The target was a DUF86 domain-containing protein from Cyanobacteriota.

Target sequence: MERDKQSILDIVDSIHLIFEYLQSTNWENFEQNTKDQDAVIRRLTIIGEATKRLSHEFRSRNPEIPWRKMAGLRDIIVHEYDDLKLDIIRQIIEVELPAVLQSLQPLLPPPPENQSND

Starting nanobody, numbered sequentially along the chain: EVQLVESGGGLVQPGRSLTLSCAASGFKFFKYRMGWYRQAPGKQRELVAAIIVTTTKYADSVKGRFTISRDNAKNSIYLQMNSLRPEDTALYYCAARLILRDEPAYWGQGTQVTVSS

Computed backbone of the complex, before any changes:
């Protein structure tokens, strides 16, 4: 489906951007840089919203992927404050996102051979 | 028993190419930021290239000349080094780091690259 295809691309692109933001930093610097924190939180929100837009059919065909956890990313982060929020963000970055990105690789749509709009 | 084993180093003339390989075992490879570091005599070790799943980063001095790649099925990373220069001469290390840690958790033994006439 074209809508599901675009939602998967949005998720994958957002994960790549998070990793790009974090390639040249470490936890100590991230903890003190609210601009970087806000950028990561924005991308996590986009991942959650894109996950909610996936069809039930698509999600049912891929039950090994933690769709509920992904869809809830915004809610988890918005309801946490200070040190607990940063700990949750660290866990998501170091553990959850690499696993999700690896699981999504086989689902990436191939480029179409035709020049139709995607 | 964690192992990172580099190969592919050698002596080459300026302008030529080399491909380095690093085979990993004993840890959950896909979770790690994998990287190539280098250390020239008398200098500090520096990051050359890194990869998180499919997201890459390069040192400015190697952008456009070096390409890191990753094969999770073989638990391996590679460094394609093109247009080699004498200043690329160094001991090249493979390393594995969790994404937000300060230091790599695991290091290889290194493979020497020498670029000389």
């Amino acid at each position: 489906m074209e809508r599901d295809k675009q939602s998967i691309l949005d998720i994958v692109d957002s994960i790549h951007l998070i990793f790009e933001y974090l390639q040249s930093t470490n936890w100590e610097n991230f903890e003190q840089n609210t601009k970087d924190q806000d950028a990561v939180i924005r991308r996590l929100t986009i991942i959650g919203e894109a996950t909610k837009r996936l069809s039930h059919e698509f999600r049912s065909r891929n039950p090994e992927i933690p769709w509920r956890k992904m869809a809830g990313l915004r809610d988890i982060i918005v309801h946490e404050y200070d040190d607990l929020k940063l700990d949750i963000i660290r866990q998501i970055i170091e553990v959850e996102l690499p696993a999700v990105l690896q699981s999504l690789q086989p689902l990436l749509p191939p480029p179409p051979e035709n020049q139709s709009n995607d | 028993e964690v192992q990172l084993v580099e190969s592919g180093g050698g002596l080459v003339q300026p302008g030529r190419s080399l491909t380095l390989s690093c085979a990993a075992s004993g840890f959950k490879f896909f979770k790690y930021r994998m990287g190539w570091y280098r250390q020239a005599p008398g200098k500090q070790r520096e990051l050359v290239a890194a990869i998180i799943v499919t997201t890459t980063k390069y040192a400015d001095s190697v952008k456009g000349r070096f390409t890191i790649s990753r094969d999770n099925a073989k638990n391996s990373i590679y460094l394609q080094m093109n247009s080699l220069r004498p200043e690329d001469t160094a001991l090249y290390y493979c390393a594995a780091r969790l994404i937000l840690r300060d230091e790599p958790a695991y290091w290889g033994q290194g493979t020497q690259v020498t670029v000389s006439s």

All structures and binding effects here were computed, and none was measured experimentally.

## Trial 1: Position 101

Arg101Gly, in the binder's CDR3, brought a large predicted gain. The arginine had sat close to target Arg90, whereas glycine only grazed target Thr25 and Asn26. Removing the side chain probably relieved repulsion between the positive charges, and may also have given the loop more freedom. This variant became the parent sequence.

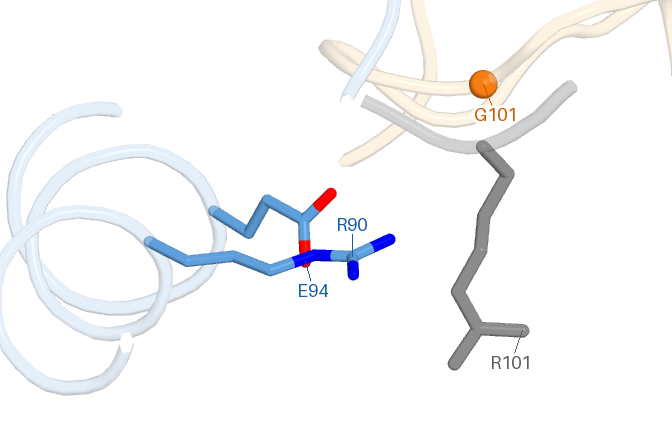
Arg101Gly, with the old side chain in gray, the new residue in orange, and target Arg90 and Glu94 in blue. Dashes in these pictures mark polar contacts in a single prediction; a bond that most other predictions lack is treated as absent in the text.

## Trial 2: Position 53

Val53Thr, in CDR2, was superior by the score and was kept. Valine had rested against target Pro98, Leu101 and Gln102; threonine, similar in shape but carrying a hydroxyl, lay against Phe19 and Leu101.

The pose shifted as well. Binder Lys31 reached target Pro98, Arg97 hydrogen-bonded to the backbone of target Thr25, and the Leu100 backbone bonded to target Glu94. In exchange, binder Thr54 and Thr55 lost their contacts with target Gln105 and His16, respectively. The benefit may therefore have come partly from this rearrangement.

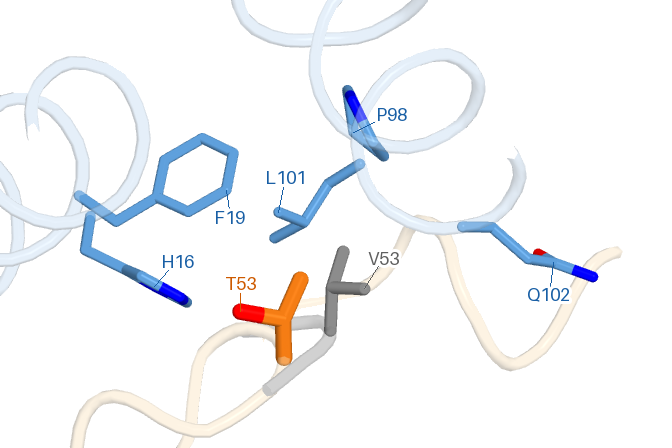
Val53Thr among target Phe19, Pro98, Leu101 and Gln102.

## Trial 3: Position 56

The predicted effect of Thr56Ala, in CDR2, was negative. Both side chains only brushed target Gln23, but binder Arg33 lost its hydrogen bond to that residue and Thr55 came away from target Phe19. The cost thus seemed indirect.

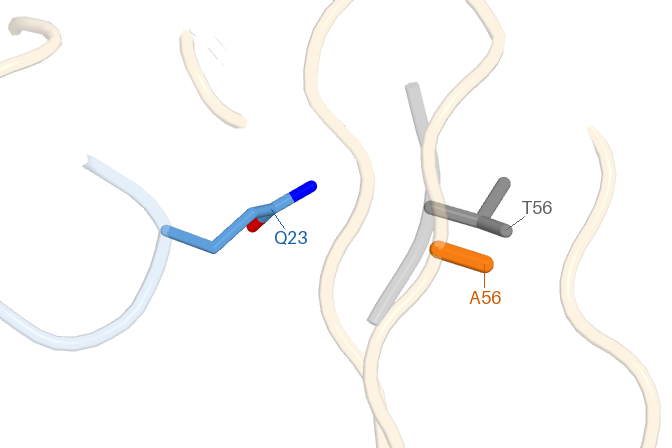
Thr56Ala beside target Gln23.

## Trial 4: Position 101

Gly101Ser gave a predicted loss. Glycine had made only glancing contact with target Asn26, Trp27, Arg90 and Glu94, while serine formed a backbone hydrogen bond to Glu94. An added bond did not explain the loss; perhaps the loop favored glycine's small size or backbone flexibility.

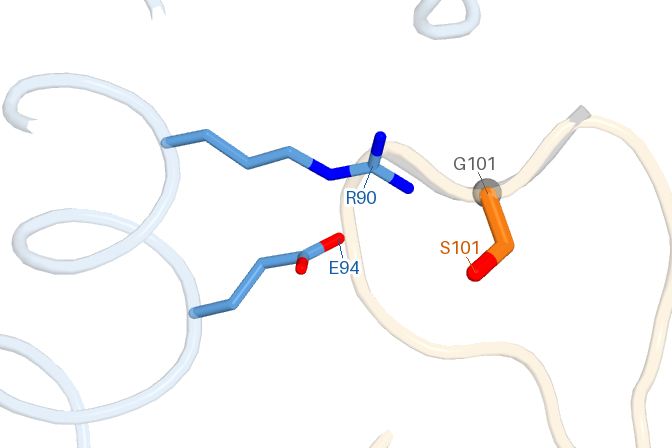
Gly101Ser near target Arg90 and Glu94.

## Trial 5: Position 100

Leu100Lys, in CDR3, was far inferior by the score. Leucine had nestled among target Leu22, Asn26, Trp27, Phe30, Arg90 and Ile93, with its backbone hydrogen-bonded to Trp27 and Glu94. With lysine, the binder could not be placed reliably. A charged amine was probably costly to bury in this largely hydrophobic pocket, especially beside an arginine.

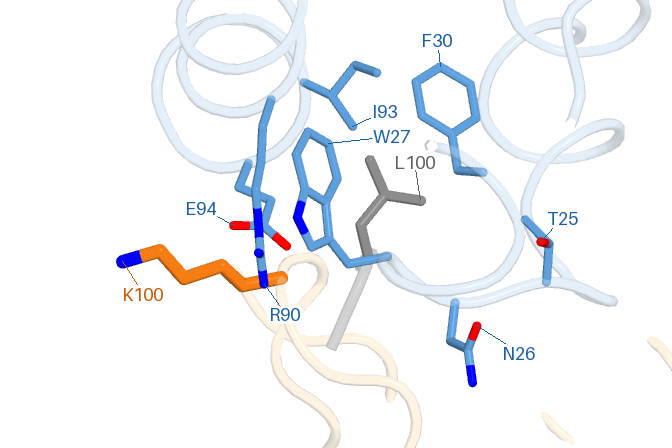
Leu100Lys laid onto the parent's pose, with target Trp27, Phe30, Arg90 and Ile93.

## Trial 6: Positions 28, 53 and 56

Together, Lys28Thr, Thr53Tyr and Thr56Ala produced a predicted gain, and all three entered the parent sequence. Position 28, in CDR1, had no consistent target contact before or after, and position 56 still only skimmed target Gln23. Tyr53 kept the packing against target Phe19 and Leu101 and added hydrogen bonds to Gln102 and Gln105. Binder Thr55 also recovered its bond to target His16.

A ring tipped with a hydroxyl plausibly suited this hydrophobic patch edged with glutamines, and Thr56Ala alone had been unfavorable. Still, the gain could not be assigned to one mutation.

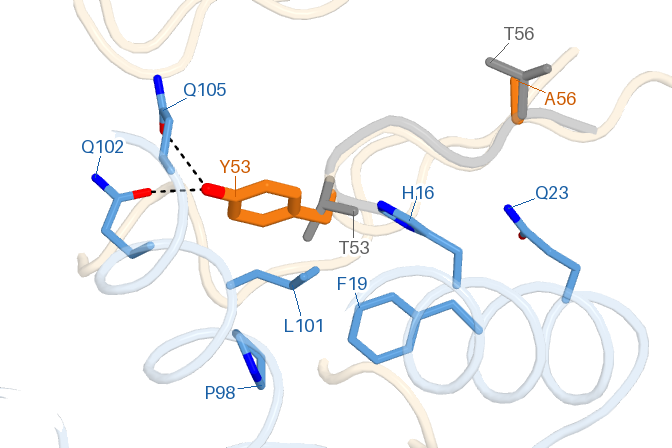
Thr53Tyr and Thr56Ala with target Phe19, Gln23, Leu101, Gln102 and Gln105.

## Trial 7: Position 53

Tyr53Val caused a large predicted loss. Valine touched target Phe19, Pro98 and Leu101, but could not replace tyrosine's hydrogen bonds to Gln102 and Gln105, which probably explained part of the cost. Binder Lys31, Leu100 and Asp102 also lost contacts with target Pro98, Arg90 and Trp27, respectively. New ones, from binder Phe30 to target Ala99 and from Asp102 to target Asn26, evidently did not compensate.

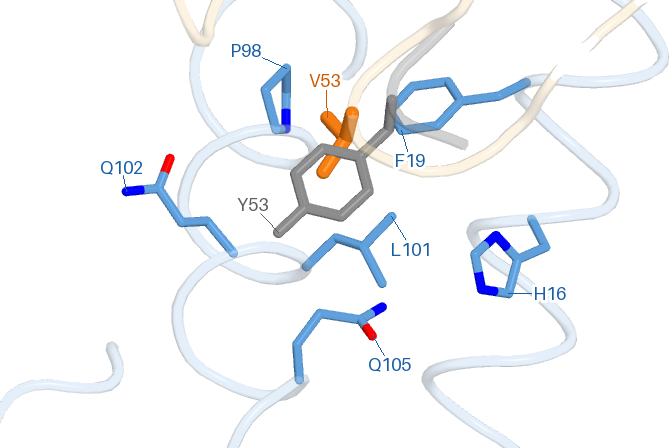
Tyr53Val facing target Phe19, Pro98, Leu101, Gln102 and Gln105.

## Trial 8: Position 53

For Tyr53Ile, the predicted effect was strongly negative. Of tyrosine's partners, isoleucine retained only target Leu101. Other contacts changed much as with valine, though here binder Leu100 lost target Phe30 and binder Asn72 gained a hydrogen bond to target Gln102. A larger aliphatic group was apparently no substitute for tyrosine's reach and polar tip.

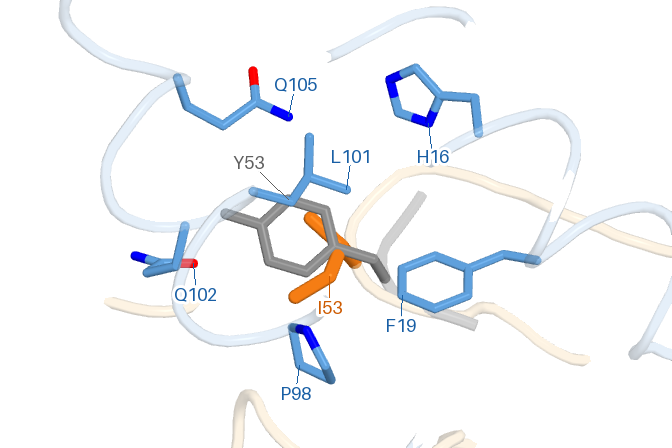
Tyr53Ile with target Phe19, Leu101, Gln102 and Gln105.

## Trial 9: Positions 33, 100 and 102

The combination of Arg33Pro, Leu100Phe and Asp102Asn was far inferior by the score. In the parent sequence, Arg33 of CDR1 had lightly touched target Gln23, Leu100 had filled its pocket, and Asp102 had bonded to the backbone of target Trp27 and Glu28, despite the latter's like charge. The variant had no dependable binding geometry. Proline may have distorted the backbone or phenylalanine crowded the pocket, outweighing any relief of repulsion.

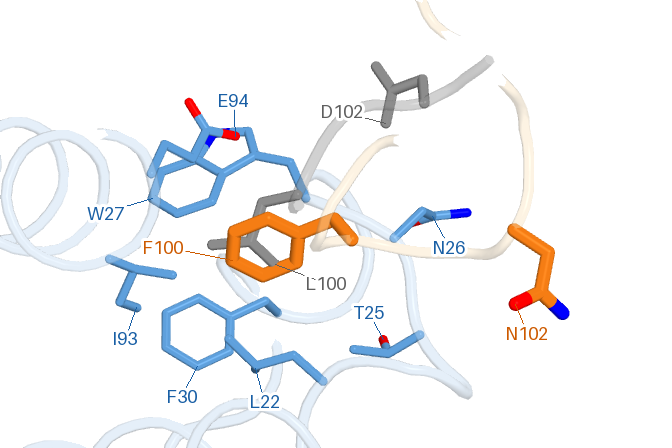
Leu100Phe and Asp102Asn with target Leu22, Asn26, Trp27 and Phe30.

## Trial 10: Positions 53, 99 and 101

Tyr53Val, Ile99Phe and Gly101Arg led to a large predicted loss, and the modelled complex became uncertain. The mutations removed tyrosine's hydrogen bonds, enlarged a CDR3 residue lodged against target Phe19, Ile93 and Glu94, and restored a positive charge that had lain near target Arg90. Val53 and Arg101 had each fared poorly before, so the share due to Phe99 was unclear.

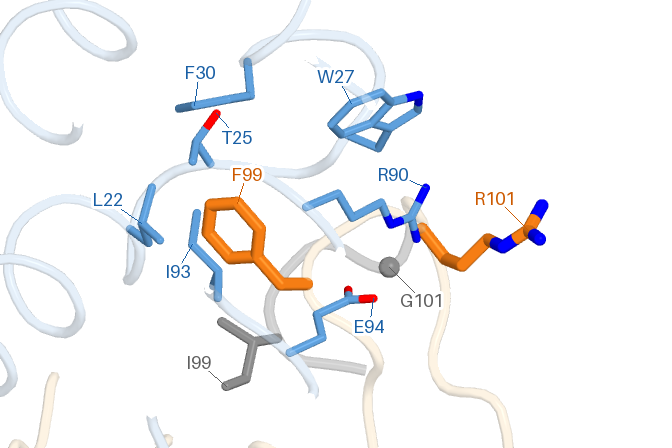
Ile99Phe and Gly101Arg laid onto the parent's pose, near target Arg90, Ile93 and Glu94.

## Trial 11: Position 53

Tyr53Gly had a negative predicted effect. Glycine scarcely reached target Phe19 and Leu101, and tyrosine's hydrogen bonds disappeared. Among other changes, binder Thr55 lost its bond to target His16, while Asn72 gained one to target Gln102. The penalty was milder than with valine or isoleucine, suggesting that those branched hydrophobic side chains carried a cost of their own.

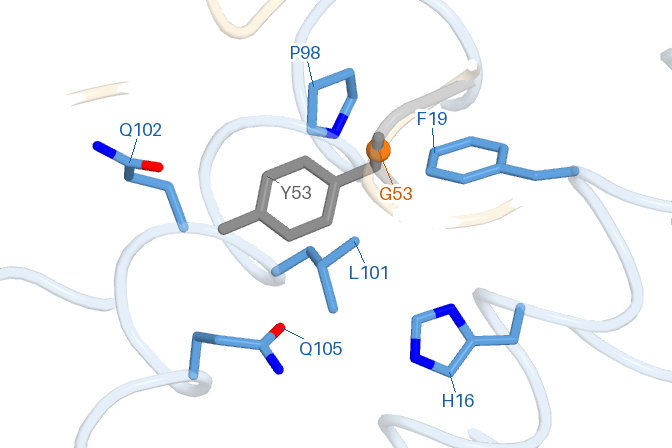
Tyr53Gly opposite target His16, Phe19, Leu101 and Gln102.

## Trial 12: Positions 53, 100 and 101

With Tyr53Phe, Leu100Val and Gly101Asp, the design was far inferior by the score, and no trustworthy pose emerged. Phenylalanine lacked the hydroxyl for bonding to target Gln102 and Gln105, valine had less reach than the pocket-filling leucine, and aspartate added bulk and negative charge where glycine had bordered target Glu94. Any of these could have contributed.

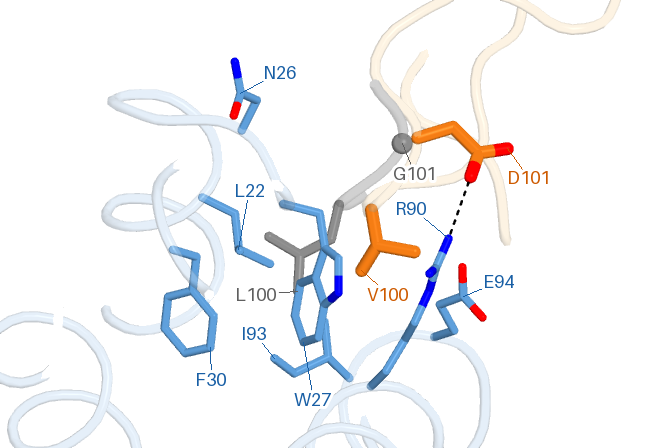
Leu100Val and Gly101Asp with target Trp27, Arg90, Ile93 and Glu94.

## Trial 13: Positions 33, 98 and 100

The joint predicted effect of Arg33Asn, Leu98Lys and Leu100His was strongly negative, with the binder's placement left in doubt. Arg33 had been peripheral, and Leu98 of CDR3 had only grazed target Arg90 and Glu94. Putting polar histidine in place of the extensively packed Leu100 seemed the likeliest cause, although it was not tested alone.

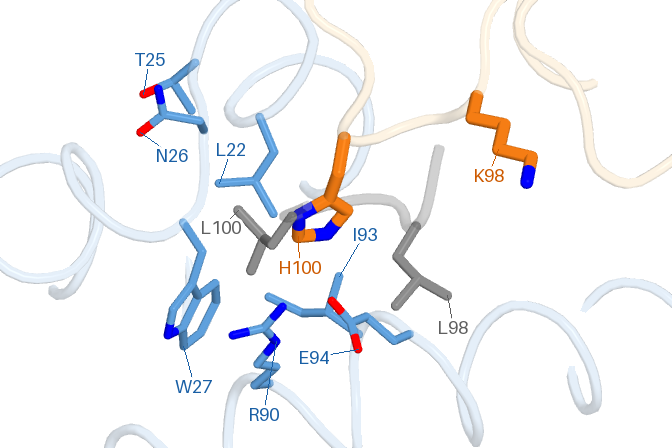
Leu100His and Leu98Lys near target Leu22, Trp27, Arg90 and Glu94.

## Trial 14: Position 51

Ile51Val, in CDR2, was essentially neutral by the score, and the parent sequence kept isoleucine. Either residue made only marginal contact with target Gln23, so trimming a methyl group presumably mattered little to the interface.

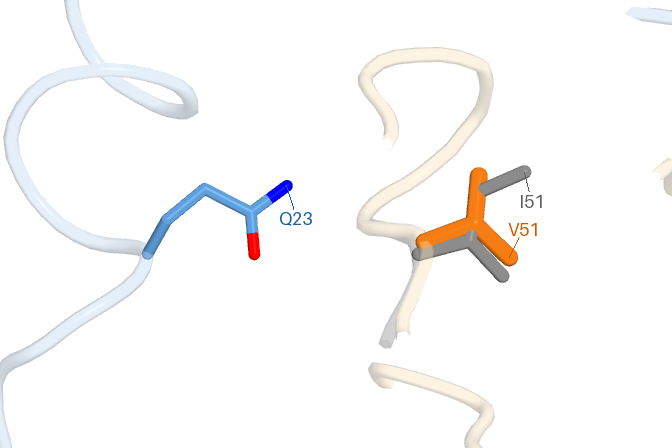
Ile51Val alongside target Gln23.

## Trial 15: Position 99

On its own, Ile99Phe gave a large predicted loss. Isoleucine had fitted against target Phe19, Ile93 and Glu94, whereas the variant found no convincing docked position. Hydrophobicity was evidently not enough: the rigid ring may have been too bulky for this space against the target's helices.

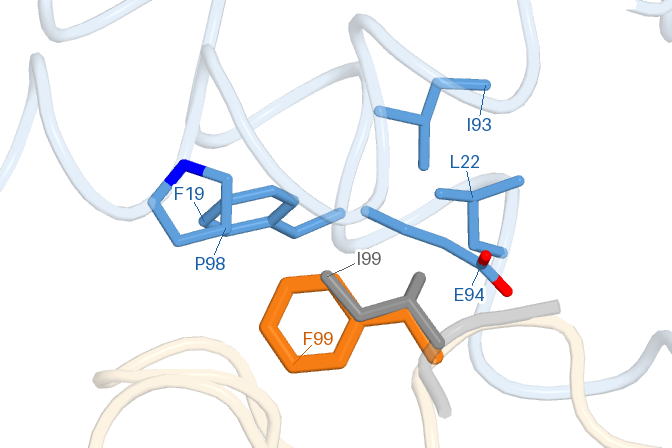
Ile99Phe among target Phe19, Leu22, Ile93 and Glu94.

## Trial 16: Position 97

Arg97Gln, in CDR3, was inferior by the score. Arginine had hydrogen-bonded to the backbone of target Thr25, in a loop, while glutamine made no lasting target contact, probably because it was too short. A new contact between binder Phe30 and target Ala99 did not make up the difference.

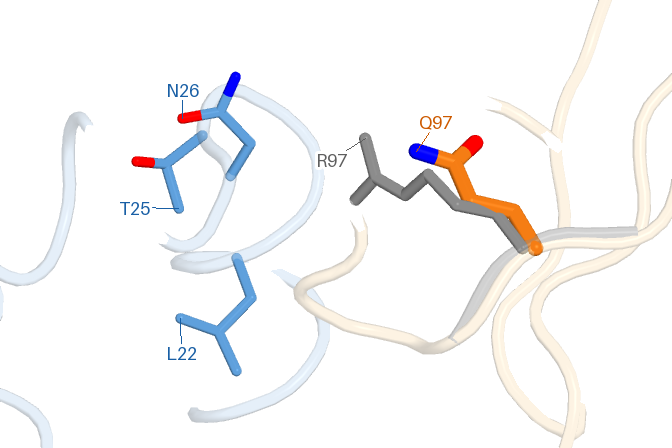
Arg97Gln near target Leu22, Thr25 and Asn26.

## Trial 17: Positions 33, 52 and 53

Combining Arg33Gln, Ile52Thr and Tyr53His had a strongly negative predicted effect, and the new contacts could not be read with confidence. Arg33 had hardly engaged the target, but Ile52 had packed against target Phe19 and Gln23, with Tyr53 also covering Phe19. Two smaller, more polar residues may have eroded this hydrophobic face of CDR2.

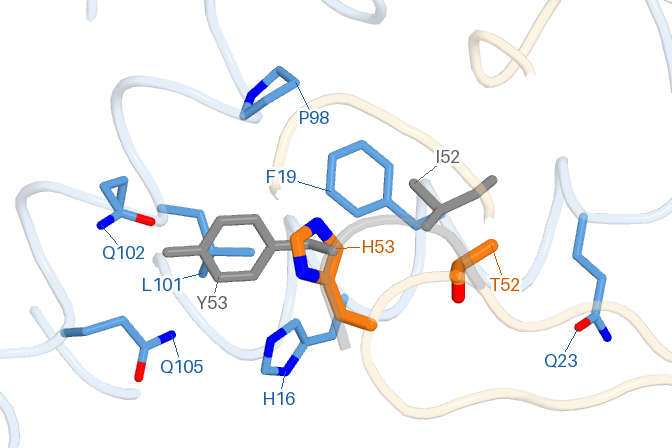
Tyr53His and Ile52Thr with target Phe19, Gln23, Leu101 and Gln105.

## Trial 18: Positions 33, 54 and 56

Arg33Leu, Thr54Asn and Ala56Leu resulted in a large predicted loss and an ill-defined complex. Binder Arg33 and Ala56 had only brushed target Gln23, as Thr54 had target His16. These slight contacts did not explain so large an effect.

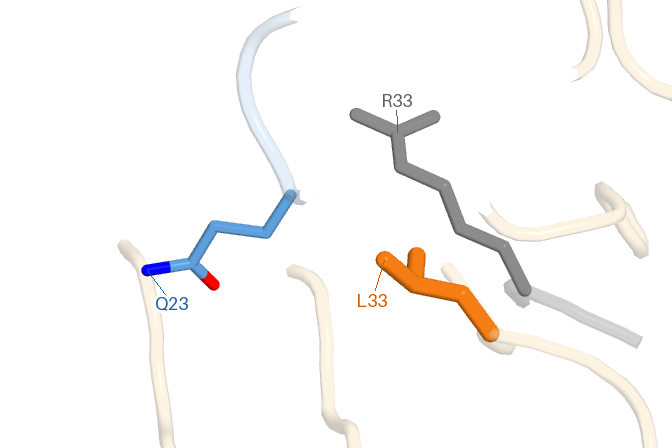
Arg33Leu next to target Gln23.

## Trial 19: Positions 52, 56 and 100

The variant carrying Ile52Pro, Ala56Gly and Leu100Arg was far inferior by the score and could not be docked with any certainty. Proline and glycine may have disturbed CDR2, where Ile52 had met target Phe19 and Gln23. Arginine, like lysine earlier, probably suited the hydrophobic pocket poorly, but the effects could not be separated.

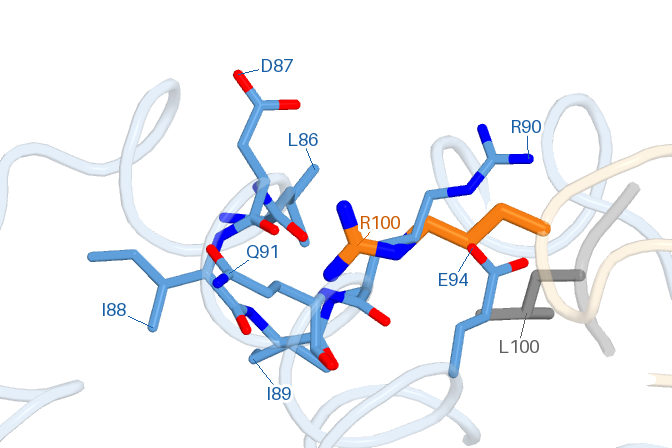
Leu100Arg laid onto the parent's pose, with target Asp87, Arg90, Gln91 and Glu94.

## What the predictions favored

The best design was the parent sequence established in trial 6. It differed from the start by Lys28Thr, Val53Tyr, Thr56Ala and Arg101Gly, was far superior to it by the score, and had a confidently predicted interface.

Final sequence: EVQLVESGGGLVQPGRSLTLSCAASGFTFFKYRMGWYRQAPGKQRELVAAIIYTTAKYADSVKGRFTISRDNAKNSIYLQMNSLRPEDTALYYCAARLILGDEPAYWGQGTQVTVSS

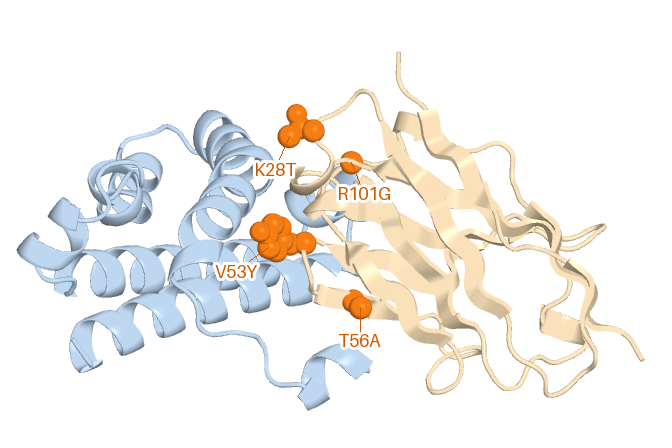
The final complex, with the target in pale blue, the binder in pale orange and the side chains that differ from the start as orange spheres.

In CDR3, the predictions favored two aliphatic anchors: Ile99 against target Phe19 and Ile93, and Leu100 in the pocket lined by target Leu22, Trp27, Phe30 and Ile93. Beside them, glycine was preferred at binder position 101, and the long Arg97 reached the backbone of target Thr25. Binder Asp102 also bonded to the target's backbone, though it was never varied alone.

In CDR2, they favored tyrosine at position 53, able both to pack against target Phe19 and Leu101 and to hydrogen-bond to Gln102 and Gln105. The binder's hydrophobic Ile52 and hydrogen-bonding Thr55 and Lys57 extended this surface, and its Phe30 and Lys31 covered target Pro98, although none of these was tested singly.

The predictions argued against lysine at binder position 100, phenylalanine at 99, arginine or even serine at 101, glutamine at 97, and valine, isoleucine or glycine at 53. Overall, they favored closely fitting hydrophobic side chains, polar groups long enough to reach partners at the rim, and no positive charge close to target Arg90.